# A nanobody against bacterial thioredoxin

The starting nanobody lay against bacterial thioredoxin mainly through its CDR3, helped by CDR1 and the framework.

Target: MAEQITDALFDAVVTKSTIPVLVDFWAPWCGPCRALGPTIDELAAEYEGRVRVVKMNVDENMATPAKFMVRSIPTIILFKNGEIVEQLSGAVPKETIAGILEAKALA

Starting design: QVQLQESGGGLVQPGGSLRLSCAASGSLIAESNVGWYRQAPGKQREPVAISSVDGRTKYAEPVKGRFTISRDNAQNKVYLQMNSLKPEDTAVYYCWLINHILYLFSWGQGTQVTVSS

This is the structural model for those sequences.
Amino acid sequence: MAEQITDALFDAVVTKSTIPVLVDFWAPWCGPCRALGPTIDELAAEYEGRVRVVKMNVDENMATPAKFMVRSIPTIILFKNGEIVEQLSGAVPKETIAGILEAKALA
Amino acid sequence: QVQLQESGGGLVQPGGSLRLSCAASGSLIAESNVGWYRQAPGKQREPVAISSVDGRTKYAEPVKGRFTISRDNAQNKVYLQMNSLKPEDTAVYYCWLINHILYLFSWGQGTQVTVSS
Repeated sequence: MAEQITDALFDAVVTKSTIPVLVDFWAPWCGPCRALGPTIDELAAEYEGRVRVVKMNVDENMATPAKFMVRSIPTIILFKNGEIVEQLSGAVPKETIAGILEAKALA
Repeated sequence: QVQLQESGGGLVQPGGSLRLSCAASGSLIAESNVGWYRQAPGKQREPVAISSVDGRTKYAEPVKGRFTISRDNAQNKVYLQMNSLKPEDTAVYYCWLINHILYLFSWGQGTQVTVSS
């Protein structure tokens, strides 16, 4: 399962990561976020060691979404070398996310 | 378009009180989790208080017992009552809102609170 992270851990886990990091911004009350959850967990397993896939619960961690101008959930942001390389809004298909990982994280 | 406007900040002596107000338009606070975060000069943003749509509240440890978040659903406003203020409370305070129907975030421009003698 994908790791849960917090505002306090964001810098260490995401900004300073030596591999690309995919962050899923979600909340427990958000139906589309819960629907996306299994997809995020599958990607975490499939890309282990190559892309770190994590989740952030925005109800408890509001500073990071504000910093990166996250306007809606679910939102998925791909970070590489501490910078945003892709941002997706909504519960997108696994194939779309995987394609972005292959094209922008691992290329 | 959701807009949030904070007010009520200012300069206050240690031990004093302020009441911050956040007026929302374009989204109903009754359908939303709402809250406050703050940022002091040279520090990272930190949460202050959260009021969930189901009535629960949560406070950061440094402000527990001194700050109270509340809502006025009829006027679509959120408040932060700040008592027993300390110099460490000096920061820009931002309100935020997450609408549970639309899944949308909003936050305001912030209001400055300064606690010094």

Residues are numbered sequentially along each chain, not by an antibody scheme. All structures and effects on binding were computed, not measured.

The binder's Ile98, His100 and Tyr103 gathered around target Trp29, while Tyr103 and Phe105 made backbone hydrogen bonds to target Ile73 and Arg71, respectively. Binder Trp96 and Phe105 touched target Met62, and binder Asn33 hydrogen-bonded to target Asp59. Each candidate was made from, and compared with, the best design so far, called the template.

## H100A

H100A, in CDR3, weakened predicted binding. The histidine had packed against target Trp29 and hydrogen-bonded to it. Alanine's methyl group can replace neither the ring nor its polar atoms, which probably explains why the candidate could not be placed reliably.

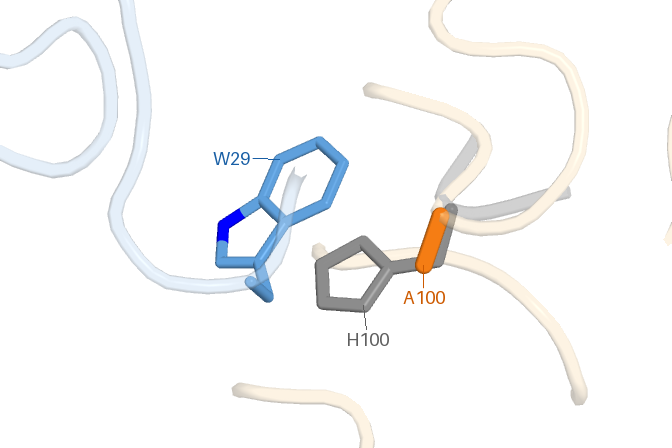
H100A beside target Trp29, with the old side chain gray, the new one orange and target residues blue. The close-ups each come from a single predicted structure, whose polar contacts are dashed; a bond that most other predictions lack is treated as absent in the text.

## I98S, H100R and F105N

The CDR3 substitutions I98S, H100R and F105N were together far inferior by the score, and the pose became uncertain. Ile98 and Phe105 had both covered target Val58 and Met62, a nonpolar surface that serine and asparagine would suit poorly. The histidine ring at Trp29 went too, so the blame cannot be divided.

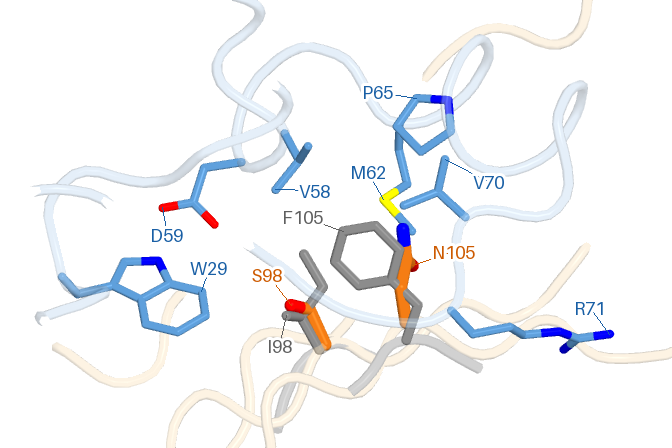
F105N and I98S, laid onto the template's pose, near target Trp29, Val58, Met62 and Arg71.

## I50V and I98V

With I50V in CDR2 and I98V in CDR3, predicted binding was weaker. Ile50 had only grazed target Asp59, whereas Ile98 had lain against Trp29, Val58 and Met62. Each substitution removed one carbon, perhaps loosening the fit, but no dependable pose emerged to show how.

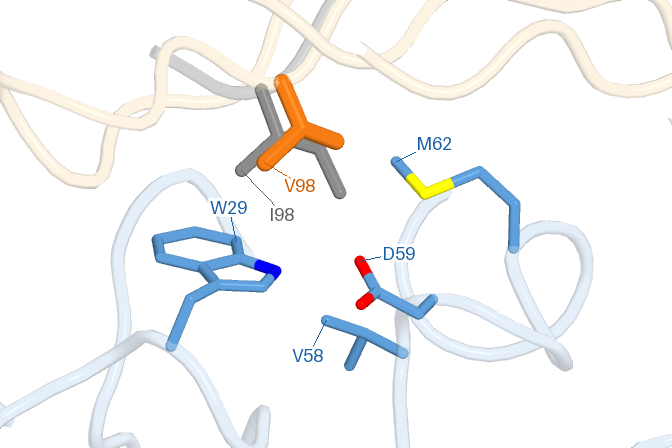
I98V with target Trp29, Val58, Asp59 and Met62.

## I29S and I98L

Combining I29S in CDR1 with I98L in CDR3 made predicted binding stronger, and this became the template. Binder position 29 had no lasting target contact before or after. Leu98 kept target Trp29 but gave up Val58 and Met62. Meanwhile, binder Phe105 traded target Pro65 for Ser72, and Trp107 gained Pro65 and a hydrogen bond to the Val70 backbone. Leucine's different branching may have let the loop settle, though neither substitution was tested alone.

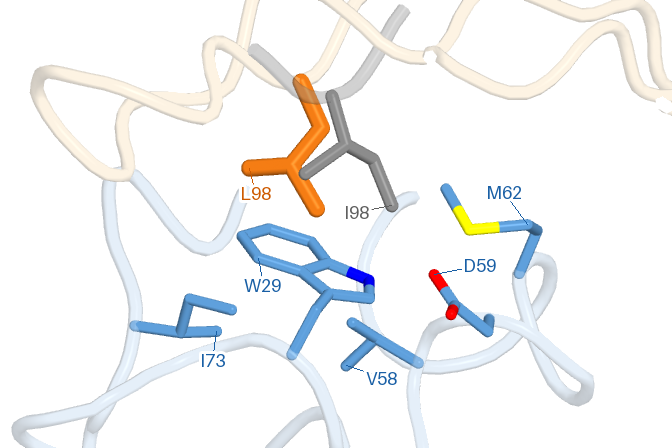
I98L among target Trp29, Val58, Met62 and Ile73.

## L98Y and F105A

Predicted binding fell sharply with L98Y and F105A, both in CDR3. Phe105 had spanned target Val58, Met62 and Val70 through Ser72, a surface alanine could hardly cover, while tyrosine added bulk beside Trp29. Either might account for the lack of a convincing pose.

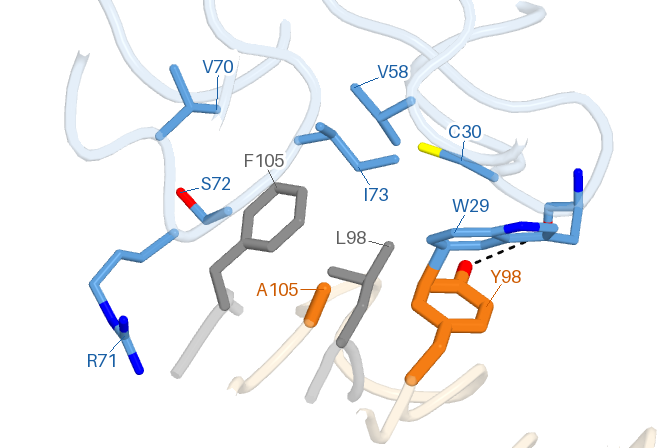
F105A and L98Y near target Trp29, Val58, Val70 and Arg71.

## W96Y, L98F and F105I

A candidate carrying W96Y, L98F and F105I in CDR3 was far inferior by the score. The original side chains had met target Met62, Trp29 and the Val58–Val70 patch, respectively. All the replacements could make nonpolar contacts, yet the placement was unreliable, suggesting that shape mattered as well as hydrophobicity.

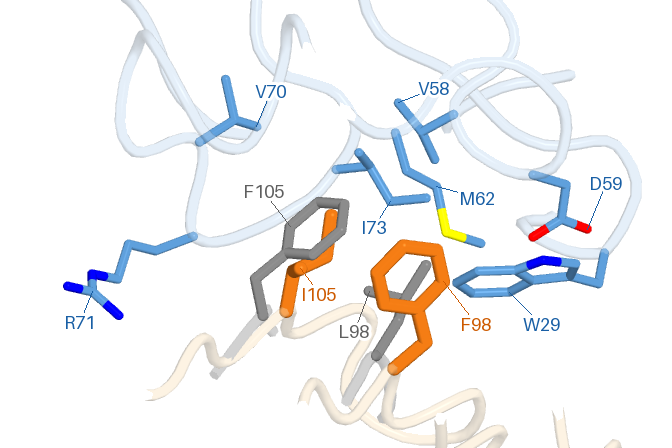
F105I and L98F with target Trp29, Val58, Met62 and Val70.

## N33D and Y103N

N33D in CDR1 and Y103N in CDR3 gave much weaker predicted binding, with no trustworthy pose. Asn33 had hydrogen-bonded to target Asp59, which an aspartate would tend to repel. Asparagine at 103 removed the ring that had covered target Trp29, Cys30, Pro32 and Ile73. Both were plausible causes.

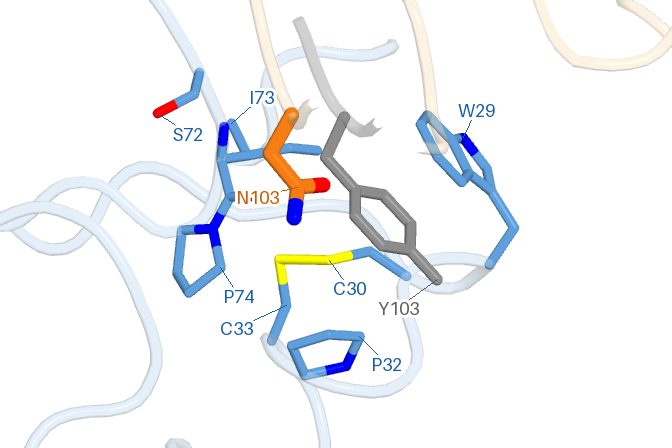
Y103N, laid onto the template's pose, near target Trp29, Cys30, Pro32 and Ile73.

## Y103F, L104Y and F105Q

Three consecutive CDR3 substitutions, Y103F, L104Y and F105Q, proved far inferior by the score and left the pose unresolved. Position 103 lost only a hydroxyl, but 104 grew bulkier beside target Ser72, and 105 offered a polar amide to Val58, Met62 and Val70. Whether Phe103 alone would be tolerated remained open.

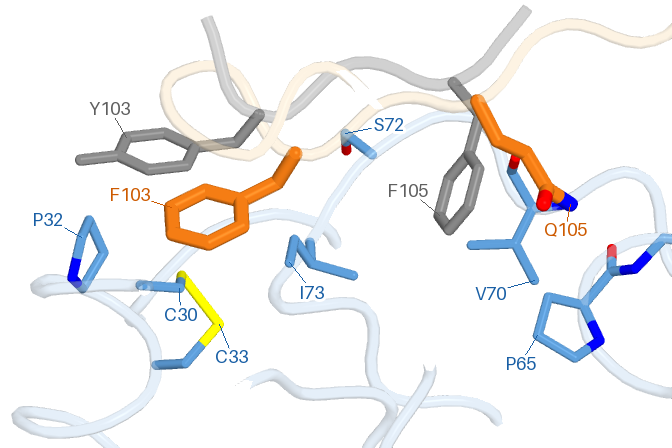
Y103F and F105Q, laid onto the template's pose, near target Pro32, Pro65, Val70 and Ile73.

## L98F

On its own, L98F in CDR3 greatly weakened predicted binding. Leucine had rested against target Trp29, whereas the phenylalanine candidate found no clear placement. The space probably could not take a rigid ring, which may also have contributed in the earlier candidates with Tyr98 or Phe98.

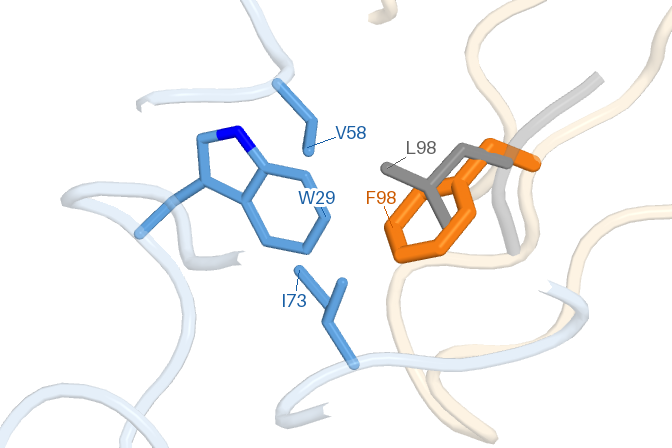
L98F beside target Trp29, Val58 and Ile73.

## L104E

The CDR3 substitution L104E was superior by the score and was carried forward. Leucine had packed against target Ser72, while glutamate only brushed Ser72 and Arg71. A negative charge near that arginine may have helped, but no salt bridge appeared, so the contacts did not fully explain the gain.

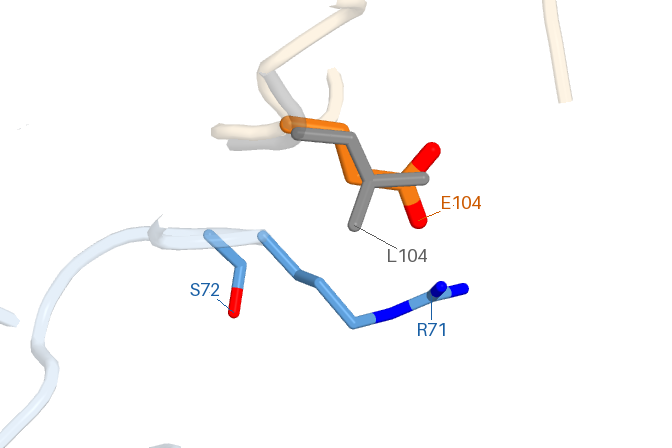
L104E next to target Arg71 and Ser72.

## Y103V

Predicted binding was much weaker with Y103V in CDR3. Tyrosine had stretched across target Trp29, Cys30, Pro32 and Ile73. Valine is nonpolar but probably too short to cover that surface, and the binder's position became uncertain.

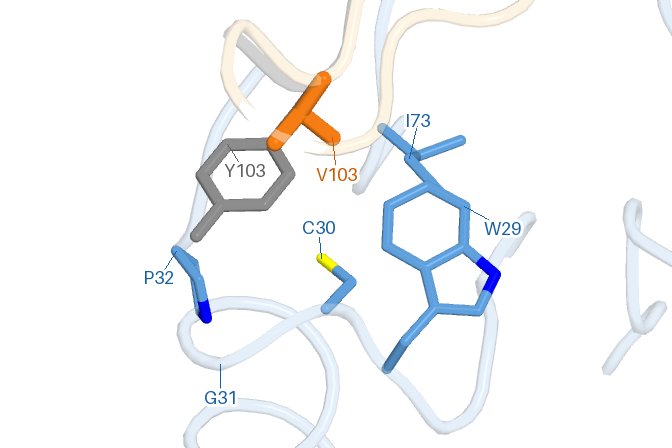
Y103V with target Trp29, Cys30, Pro32 and Ile73.

## L28V, H100V and E104G

L28V in CDR1, with H100V and E104G in CDR3, was far inferior by the score. Leu28 had made no persistent target contact. Val100 removed the ring against target Trp29, echoing H100A, and Gly104 took away the charge near Arg71 while probably loosening the loop. Without a credible pose or single substitutions, their shares stayed unknown.

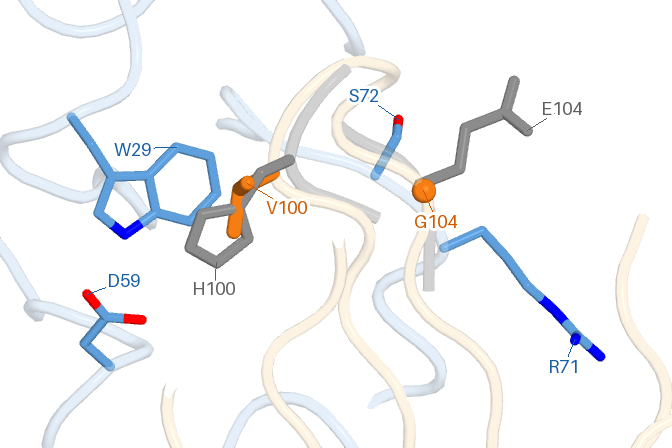
H100V and E104G near target Trp29, Asp59, Arg71 and Ser72.

## L28V, S52R and I101R

L28V in CDR1, S52R in CDR2 and I101R in CDR3 made predicted binding much stronger, and all three entered the template. Positions 28 and 101 had no consistent target contact before or after. Ser52 had none either, but Arg52 formed salt bridges with target Asp59 and Glu60 and hydrogen-bonded to the Asp59 backbone.

The framework contacts also changed. Binder Tyr37 packed against target Met62 and hydrogen-bonded to its backbone, and Gln44 reached Lys67, while Arg45 left Ala66 and Trp96 left Met62. A long, positive side chain meeting two acids was the likeliest source of the gain, although S52R was not isolated.

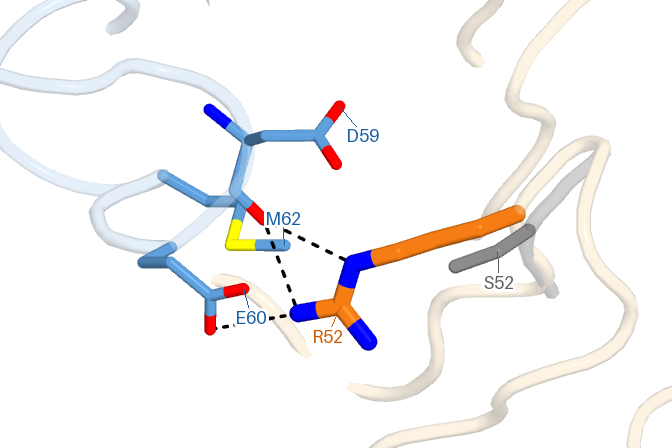
S52R with target Asp59, Glu60 and Met62.

## R52N and E104D

R52N in CDR2 and E104D in CDR3 cut predicted binding steeply. The shorter, neutral Asn52 lost the links to target Asp59 and Glu60, while Asp104 packed against Ser72. Binder Tyr37 and Gln44 lost their recent contacts, and Trp96 and Phe105 returned to target Met62. This partial reversal supported a role for Arg52 without clearing Asp104.

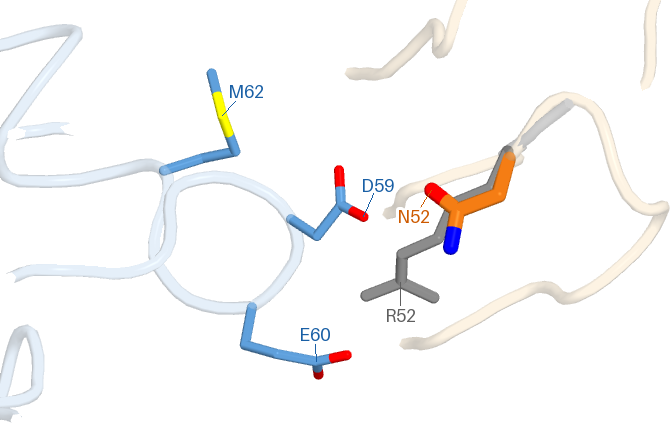
R52N with target Asp59, Glu60 and Met62.

## N99P

The single CDR3 substitution N99P was far inferior by the score. Both asparagine and proline only skimmed target Trp29, so the effect was probably indirect: proline restricts the backbone and lacks an amide hydrogen. Binder Arg52 lost its salt bridge to target Asp59 and Tyr37 left Met62, although Glu104 and Trp107 gained packing against Ser72 and Arg71, respectively.

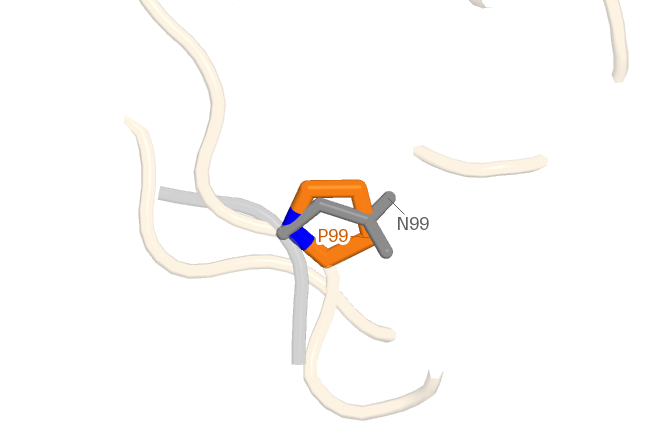
N99P, with no target residue close enough to be drawn.

## R56T, Y103P and E104G

With R56T in CDR2 and Y103P and E104G in CDR3, predicted binding was much weaker. Thr56 lost the arginine's salt bridges to target Asp59 and Glu60. Pro103 gave up the tyrosine's packing and its backbone hydrogen bond to Ile73, merely brushing Ser72, and Gly104 just reached Arg71. The binder shifted, with Leu98 gaining target Val58, Arg52 losing its Asp59 salt bridge, and Phe105 leaving Ser72 and Ile73. Both the charged and aromatic contacts had been disturbed, so no single cause stood out.

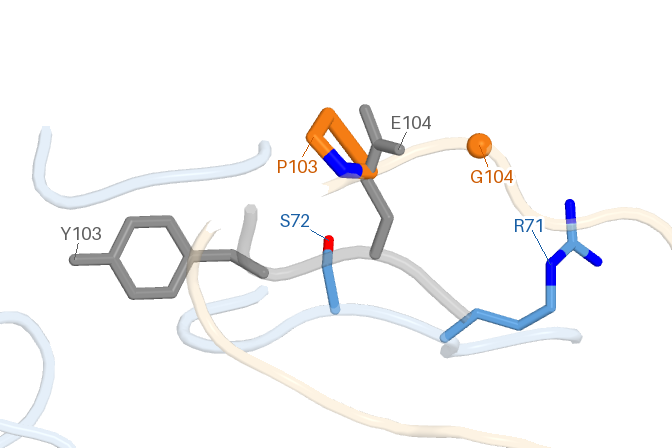
Y103P and E104G near target Arg71 and Ser72, with the template laid onto the new pose.

## What this target wants

The best design carried L28V, I29S, S52R, I98L, I101R and L104E. It was far superior to the start by the score, with a confidently predicted interface.

Final design: QVQLQESGGGLVQPGGSLRLSCAASGSVSAESNVGWYRQAPGKQREPVAISRVDGRTKYAEPVKGRFTISRDNAQNKVYLQMNSLKPEDTAVYYCWLLNHRLYEFSWGQGTQVTVSS

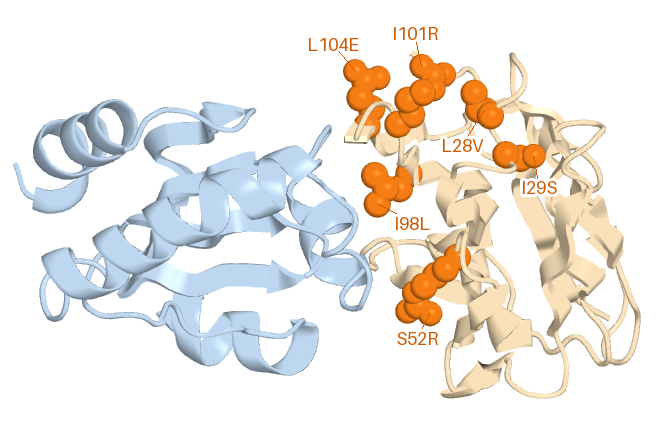
The final complex, with the target pale blue, the binder pale orange and the changed side chains as orange spheres.

The predictions favored a CDR3 fitted around target Trp29, with leucine at binder position 98, histidine at 100 and tyrosine at 103. Phe105 covered target Val58 and Val70 through Ile73 and, like Tyr103, paired with the target backbone. Every candidate replacing it was inferior, though always with other substitutions present. Glutamate was preferred to leucine at 104, near target Arg71.

The target's acidic Asp59 and Glu60 appeared to want long, positive partners, supplied by binder Arg52 and Arg56, with hydrogen bonds from Asn33 and Lys58. Binder Tyr37, Pro47, Ile50 and Trp107 covered the helical surface around target Met62 and Ala66.

The predictions argued most directly against phenylalanine at 98, proline at 99, alanine at 100 and valine at 103. Combined substitutions also cautioned against small or polar residues at 105 and against removing the positive charges facing Asp59 and Glu60.